# Reading a nanobody interface on 4-oxalocrotonate tautomerase

## The surface to be covered

The target is 4-oxalocrotonate tautomerase from Actinomycetes, and the binder is a nanobody. The patch it covers is mostly helical and strongly acidic: E81, E85, D89 and E90 line it, with W26 and R29 nearby on another helix. At one edge lies a loop, G96 to E99, with D63 close by. The whole target sequence is:

Target: MPTITIDTPELPVPRRRAVAVRLTRWLSRHGVTPAHVVVRFVDTPPNSAFSGGMPLDALPQGDSQVRHASVVCCVGPERDERFREALADEVAQALGTTEQTPFLYVEFRPTPPAQVYLARAGRLTRADGAPVADRRDVTDHQREGER

The first working design touched this patch with CDR2 and a long CDR3:

Starting binder: QVQLQESGGGLVQAGGSLTLSCAVSGLSVKYQRDGWFRQAPGKEREFVAAIRSSRGSTYYTDSVKGRFTISRDNAKNTVFLQMNSLKPEDTAVYYCAAVQTKGIGFGLDDEYYDYWGQGTQVTVSS

Structure prediction before any mutation:
Amino acid sequence: MPTITIDTPELPVPRRRAVAVRLTRWLSRHGVTPAHVVVRFVDTPPNSAFSGGMPLDALPQGDSQVRHASVVCCVGPERDERFREALADEVAQALGTTEQTPFLYVEFRPTPPAQVYLARAGRLTRADGAPVADRRDVTDHQREGER
Amino acid sequence: QVQLQESGGGLVQAGGSLTLSCAVSGLSVKYQRDGWFRQAPGKEREFVAAIRSSRGSTYYTDSVKGRFTISRDNAKNTVFLQMNSLKPEDTAVYYCAAVQTKGIGFGLDDEYYDYWGQGTQVTVSS
Repeated sequence: MPTITIDTPELPVPRRRAVAVRLTRWLSRHGVTPAHVVVRFVDTPPNSAFSGGMPLDALPQGDSQVRHASVVCCVGPERDERFREALADEVAQALGTTEQTPFLYVEFRPTPPAQVYLARAGRLTRADGAPVADRRDVTDHQREGER
Repeated sequence: QVQLQESGGGLVQAGGSLTLSCAVSGLSVKYQRDGWFRQAPGKEREFVAAIRSSRGSTYYTDSVKGRFTISRDNAKNTVFLQMNSLKPEDTAVYYCAAVQTKGIGFGLDDEYYDYWGQGTQVTVSS
């Protein structure tokens, strides 16, 4: 279940949508079901991000479509270095970064599907497809998970 | 009309060398990014090397580092792939690819590139 969180100064909704669709399409071509892709935008307030002690808002944007962005990609630990580099490449392109972009940070957090839970159709499920056990006492054997 | 034409492929013995060329026409060199990809029979096309026209910075897939060198001649808008110490596993059809972009990425995914050549066969015999 890839989750991509983009912390950047507020973007117009059409731009956010275009980025989310582009990243979802890219991940789909790399074996991810589109409905499993989550893209979140977090609007960075003014004067809230610094690098090397320098406020990121003070840096010239140039021809970049964003002044700065900090991106966290939660992806399965089975994804190798090539996959990570290609996704970072795609994130940079989707955000419209250029050589004049003041700051872009992309981090990968290996996230085993067995450690991810979600509710999409009203039932809590584990992202690796394993049943979620709901055993409350010895007498509740009818809901025993598969082994 | 943008056209990419590869040349220089052929049959070579293991340990040998080849130089591939890709002539790019109809595309301005400014902000041009170039890449080489290859596809072996029955396999997916894979990234080999990339170069930026403006700064000459390069990136290589691990299996070719130290053996392959990508370069370009901006005056002729031609991209080269020098392949040394060739191995049978380097046997593939080699494609050059190009795009114009101000983006900072190297373009490791084939969808990054808008323009593609027809390919040139490289065969490495043991």

Residues are numbered sequentially along each chain, without antibody numbering. In the binder, R52 and R55 paired with the target's E99, and Y59 hydrogen-bonded to E85. K102 paired with D63, I104 sat against the loop, L108 lay on E85 and A86, and E111 paired with R25 and R29.

Every structure and every outcome below is computed, not measured: a gain or loss in binding means a shift in how favorably a structure prediction model rated that variant's interface.

## CDR2 and early CDR3, beside the loop

Trial 1 combined K102D and I104D, both in CDR3. Put simply, the pair was predicted to make this binder hold the target less tightly, so the working design stayed as it was. K102 had paired with the target's D63 and rested on T98, while I104 had lain against A92, T97, T98 and E99. The model gave no reliable placement for the new side chains. A likely problem is charge: aspartate at 102 would face D63 with a matching negative charge.

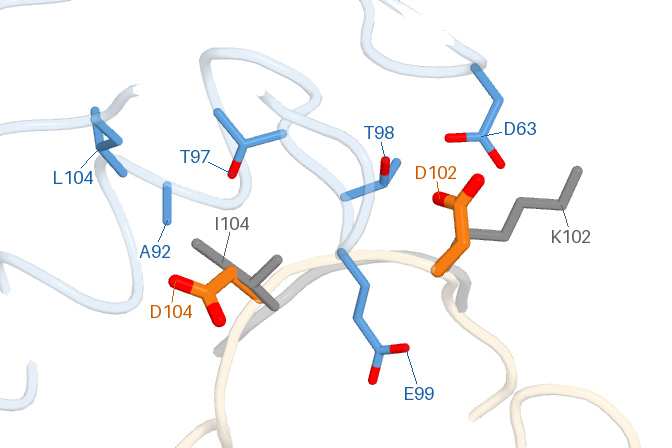
Trial 1, K102D and I104D, with the old side chains gray, the new ones orange and target residues including D63, T97, T98 and E99 blue. In every panel, a dashed line is a polar contact in that particular model; some don't hold up in repeat predictions, and the text doesn't count them.

Trial 2 combined R55I in CDR2 with G103F in CDR3. From what the model says, the pair likely diminished binding, and it was not kept. R55 had formed a salt bridge with the target's E99; G103 had only grazed T97 and T98. The variant's pose was too uncertain to read, but isoleucine offers an acidic residue like E99 nothing polar, which may have contributed.

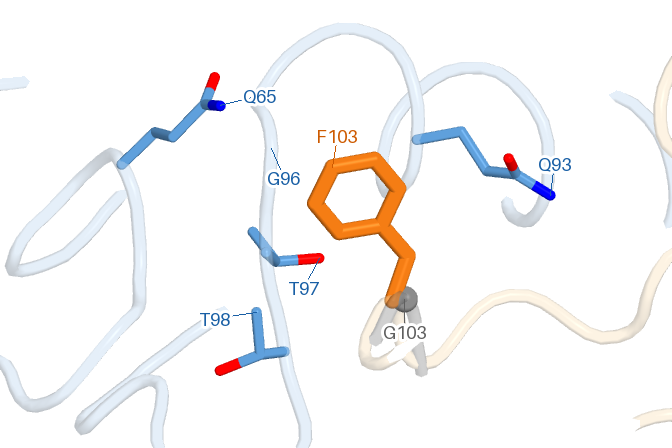
Trial 2, G103F, near the target's Q93, G96, T97 and T98.

Trial 3 returned to the same two positions with R55N and G103N. For this variant, predicted target affinity versus the working design was far higher, and both mutations were carried forward. N55 made only slight contact with the target's E99, so the old salt bridge was gone. N103, however, used its side chain to hydrogen-bond to the backbone of A92 and T97, and it rested on Q93. Elsewhere, the binder's Y112 gained hydrogen bonds to E90. The new polar contacts plausibly outweighed the lost charge pair, though the trial cannot divide the credit between the mutations.

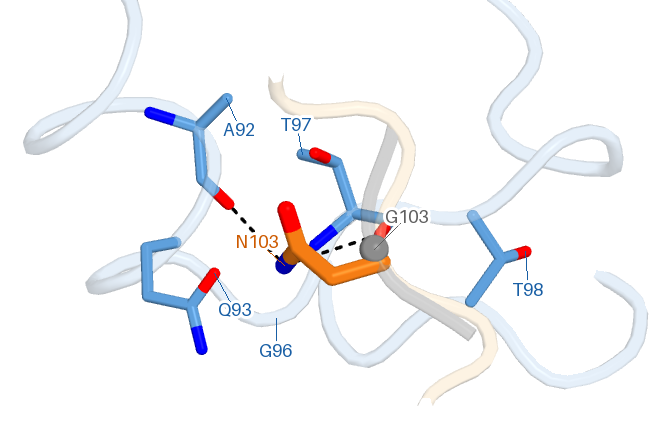
Trial 3, G103N, near the target's A92, Q93, T97 and T98.

## Along CDR3, from loop to helix

Trial 4 changed three CDR3 residues: I104F, D109S and Y112G. Put simply, the set was predicted to make the binder hold on far less tightly, and it was dropped. I104 had paired backbone to backbone with the target's T97, D109 had contacted W26 and R29, and Y112 had hydrogen-bonded to E90 while lying against Q93. No trustworthy pose emerged. Glycine at 112 has no side chain to replace the tyrosine's contacts, a likely part of the loss.

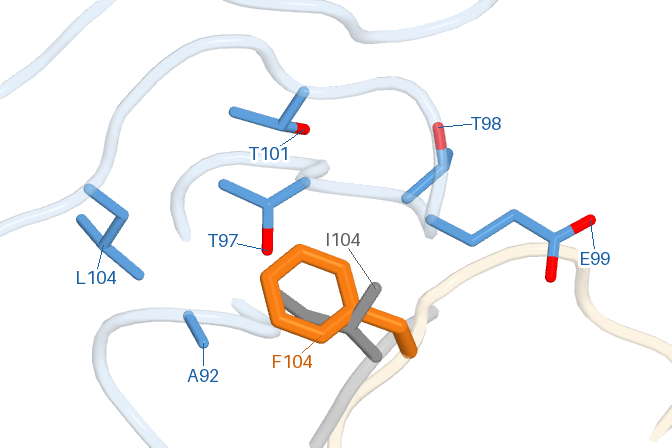
Trial 4, I104F, near the target's A92, T97, T98 and E99.

Trial 5 paired I104S with F106N. From what the model says, this likely had no real effect on binding, and the working design stayed in place. S104 kept the backbone pairing with the target's T97 and added side-chain hydrogen bonds there, but lost its packing on E99. N106 kept its backbone hydrogen bond to D89 and lost the phenylalanine's packing on that residue. Gains and losses may simply have balanced.

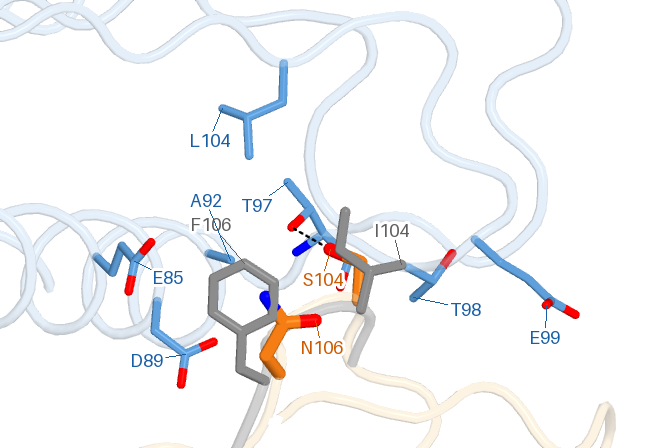
Trial 5, I104S and F106N, near the target's D89, T97, T98 and E99.

Trial 6 joined N103K to Y112M. For this variant, predicted target affinity was far lower than the working design's, and neither mutation was kept. N103 had bonded to the backbone of the target's A92 and T97; Y112 had bonded to E90. With no dependable pose, the replacements' contacts are unknown. Methionine cannot supply the hydrogen bond that tyrosine gave E90, which may be one reason.

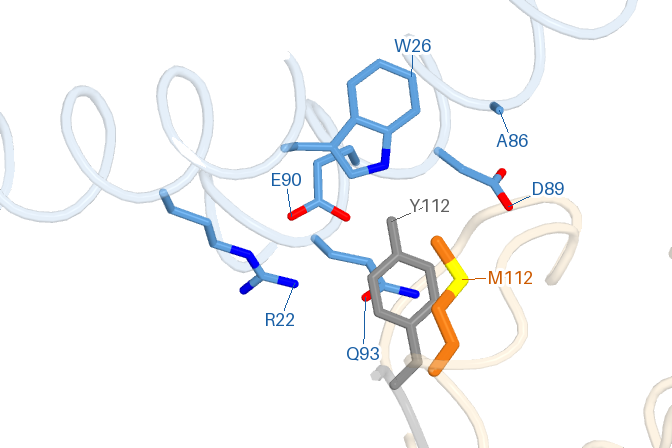
Trial 6, Y112M, near the target's A86, D89, E90 and Q93.

## The acidic helix face

Trial 7 combined Y59F in CDR2 with L108I and E111Y in CDR3. Put simply, the set was predicted to make the binder hold the target more tightly, and all three mutations were carried forward. F59 exchanged a hydrogen bond with the target's E85 for packing against it. I108 kept the leucine's contacts with E85, A86 and D89. Y111 gave up a salt bridge with R29, but packed on W26 and R29 and hydrogen-bonded to E90. Removing a negative charge near acidic E90 may have helped, although the three effects cannot be separated.

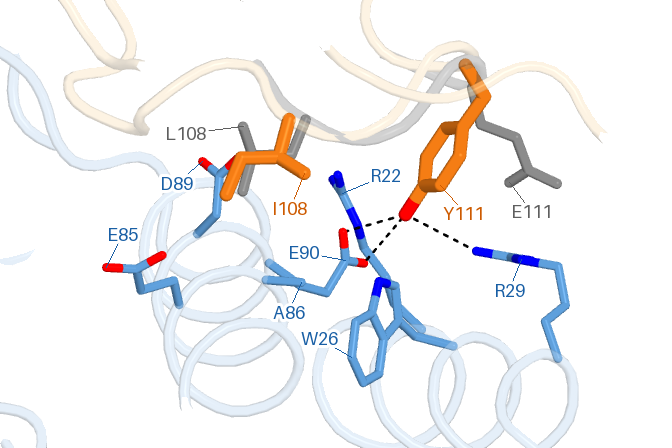
Trial 7, L108I and E111Y, near the target's W26, R29, E85, D89 and E90.

Trial 8 joined I104N to D109A. From what the model says, the pair likely enhanced binding, and it became part of the working design. N104 kept the backbone pairing with the target's T97 and the packing on T97, T98 and E99, while its side chain added hydrogen bonds to T97 and to the backbone of T98. A109 had only a light touch on D89. The added polar contacts at 104 are a plausible source of the gain, but D109A may have contributed.

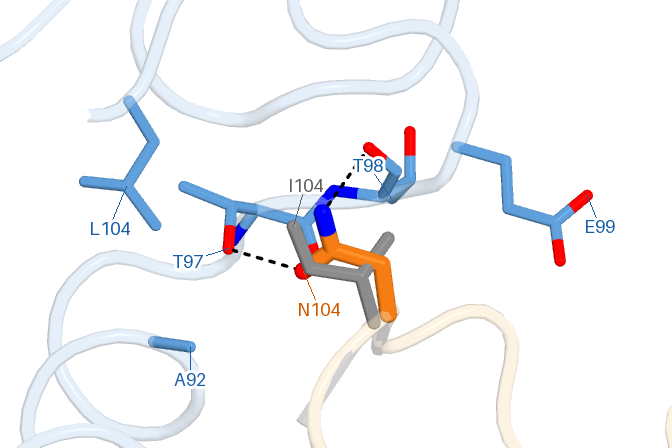
Trial 8, I104N, near the target's A92, T97, T98 and E99.

Trial 9 combined R52M and N55S in CDR2 with I108T in CDR3. For this variant, predicted target affinity was far lower, and the working design was left unchanged. M52 touched the target's E99 as lightly as R52 had, and S55 kept its hydrogen bond to E99. T108 lost packing on E85 and A86 but gained a side-chain hydrogen bond to D89, and the binder's K65 even gained salt bridges with E81 and E85. The lost greasy packing may matter, yet the contacts do not fully explain so large a drop.

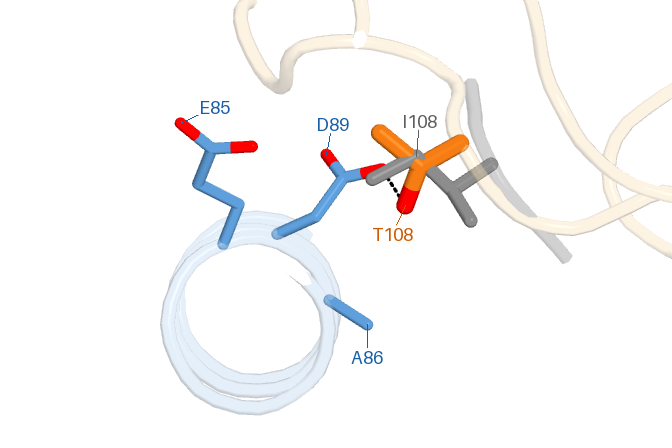
Trial 9, I108T, near the target's E85, A86 and D89.

## The middle and far end of CDR3

Trial 10 paired G107Y with Y112W. Put simply, the pair was predicted to make the binder hold on far less tightly, and it was rejected. G107 had given the target's D89 a backbone hydrogen bond, and Y112 had bonded to E90 and packed on D89, E90 and Q93. The model could not settle on a pose. Tyrosine adds considerable bulk where glycine had none, a possible cause of trouble.

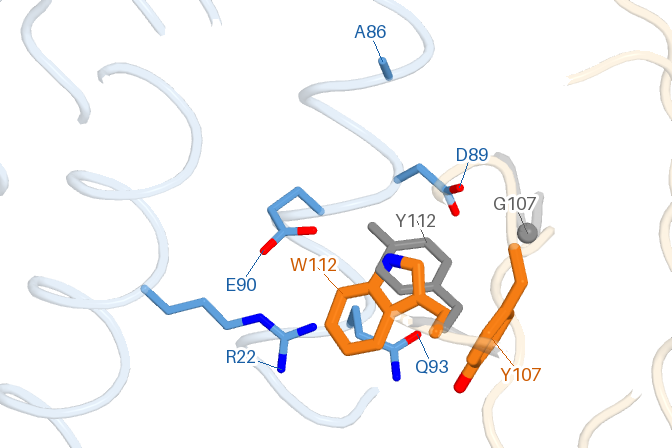
Trial 10, G107Y and Y112W, near the target's A86, D89, E90 and Q93.

Trial 11 changed I108V, A109N and Y111W. From what the model says, the set likely diminished binding, and it went no further. V108 lost the packing on the target's E85. N109 gained hydrogen bonds to W26 and the backbone of A86, and W111 spread over R25, W26, R29 and E90 but lost its hydrogen bond to R29. On contacts alone this looks at least as good as before, so they do not explain the result.

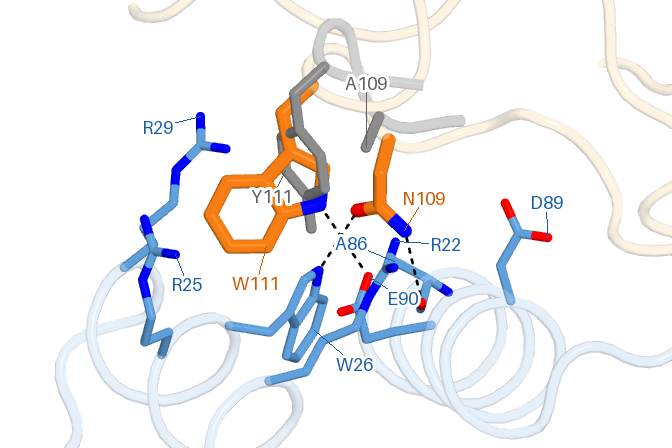
Trial 11, A109N and Y111W, near the target's R25, W26, R29, A86 and E90.

Trial 12 combined K102Y, N104Y and I108N. For this variant, predicted target affinity was far lower, and the working design stood. K102 had paired with the target's D63, N104 had bonded to T97 and T98, and I108 had packed on E85, A86 and D89. The new arrangement could not be modelled with confidence. Losing the positive charge opposite D63 may have hurt, but any of the three could be responsible.

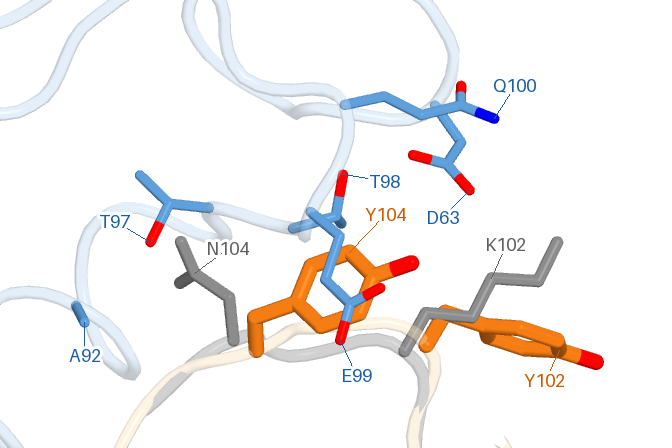
Trial 12, K102Y and N104Y, near the target's D63, T97, T98 and E99.

Trial 13 joined N103Y to Y111T. Put simply, the pair was predicted to make the binder hold the target far less tightly, and it was not adopted. N103 had bonded to the backbone of the target's A92 and T97, while Y111 had contacted R29 and E90. The predicted pose was too doubtful to interpret. Threonine lacks the aromatic ring that had packed there, which may have cost something.

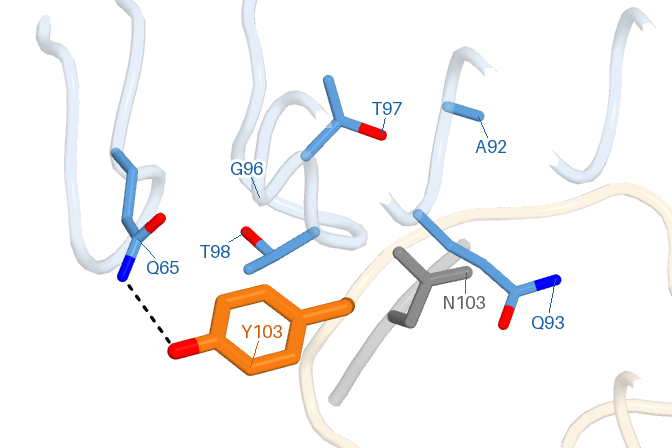
Trial 13, N103Y, near the target's A92, Q93, T97 and T98.

Trial 14 paired I108L with Y112P. From what the model says, the pair likely diminished binding by a wide margin, so the working design did not change. I108 had packed on the target's E85, A86 and D89, and leucine had made similar contacts there earlier. Proline at 112 cannot provide tyrosine's side-chain hydrogen bond to E90, making it the likelier culprit, though no firm pose confirms this.

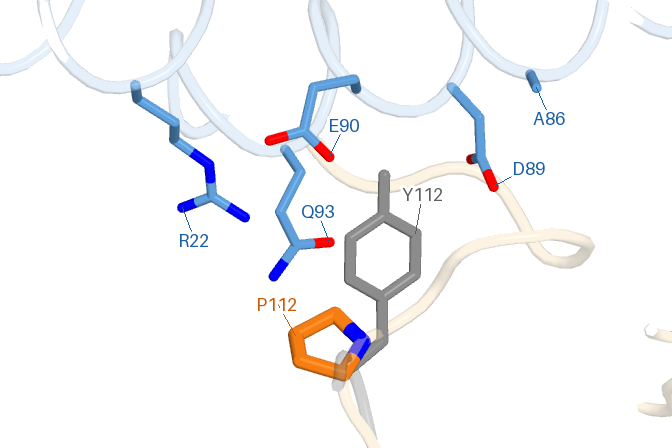
Trial 14, Y112P, near the target's A86, D89, E90 and Q93.

Trial 15 combined N55R in CDR2 with N103L in CDR3. For this variant, predicted target affinity was far lower, and both mutations were set aside. N55 had hydrogen-bonded to the target's E99, and N103 to the backbone of A92 and T97. No clear pose was available. Leucine's side chain cannot make hydrogen bonds, a probable weakness at 103.

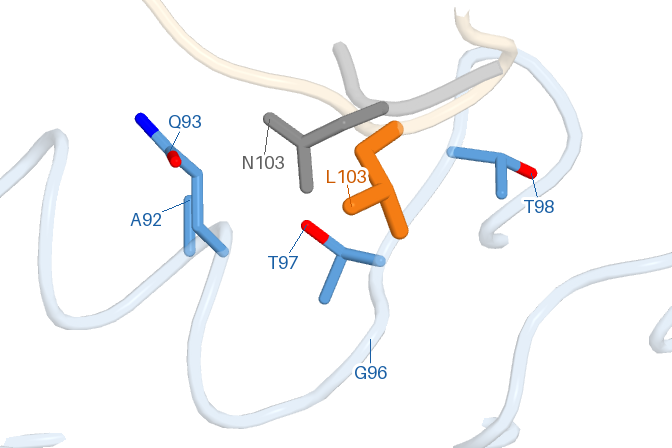
Trial 15, N103L, near the target's A92, Q93, G96, T97 and T98.

Trial 16 joined F106S to Y112H. Put simply, the pair was predicted to make the binder hold on far less tightly, and the working design remained. F106 had packed on the target's E85 and D89, and Y112 had bonded to E90. The variant's placement was again unreliable. Serine is too small to replace phenylalanine's packing, which may be part of the story.

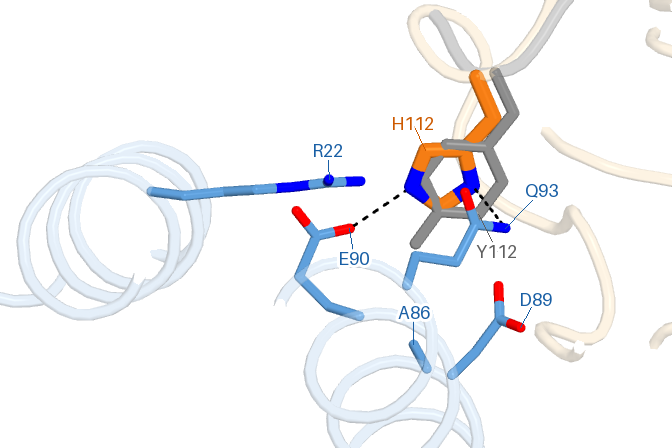
Trial 16, Y112H, near the target's A86, D89, E90 and Q93.

The best design overall was therefore the one completed in trial 8. It carries R55N, Y59F, G103N, I104N, L108I, D109A and E111Y, and is predicted to bind far better than the starting binder, through a confidently modelled interface.

Final binder: QVQLQESGGGLVQAGGSLTLSCAVSGLSVKYQRDGWFRQAPGKEREFVAAIRSSNGSTFYTDSVKGRFTISRDNAKNTVFLQMNSLKPEDTAVYYCAAVQTKNNGFGIADYYYDYWGQGTQVTVSS

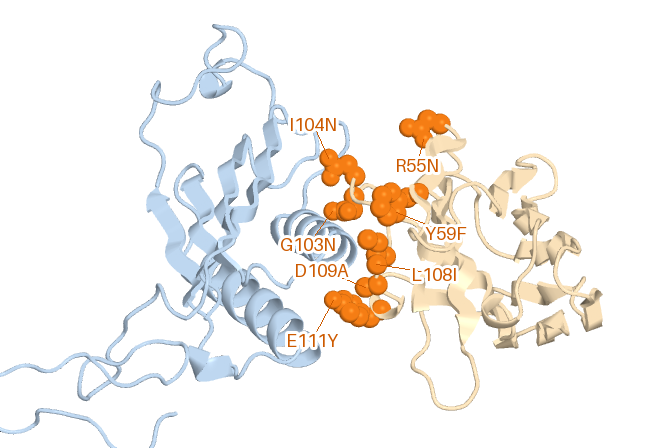
The whole final complex, with the target pale blue, the binder pale orange and the side chains that differ from the start shown as orange spheres.

## What this target wants from a binder

The predictions favor a CDR3 that runs from the target's 96–99 loop to its acidic helix. Beside the loop, they favor small, polar side chains: asparagine at 103, reaching the backbone of A92 and T97, and asparagine at 104, bonding to T97 and T98. Phenylalanine, lysine, tyrosine and leucine at 103 all appeared in losing variants. At 104, serine held level in its trial, while aspartate, phenylalanine and tyrosine did not. Lysine at 102 suits D63; aspartate and tyrosine there came with losses.

Against the helix, they favor a compact greasy residue at 108, with isoleucine in the best design, and tyrosine at both 111 and 112. Five replacements at 112 all fell in far weaker variants, the most consistent warning in the series. Glycine at 107 is best left alone, and phenylalanine at 106 is a sound default, although asparagine was tolerated once. In CDR2, asparagine at 55 and phenylalanine at 59 accompany the best result.

Things to avoid are added negative charge near D63 and the acidic helix, and bulk at 103 or 107. Since every trial changed at least two residues, these are leanings, not isolated effects; single mutations would be the natural way to test them.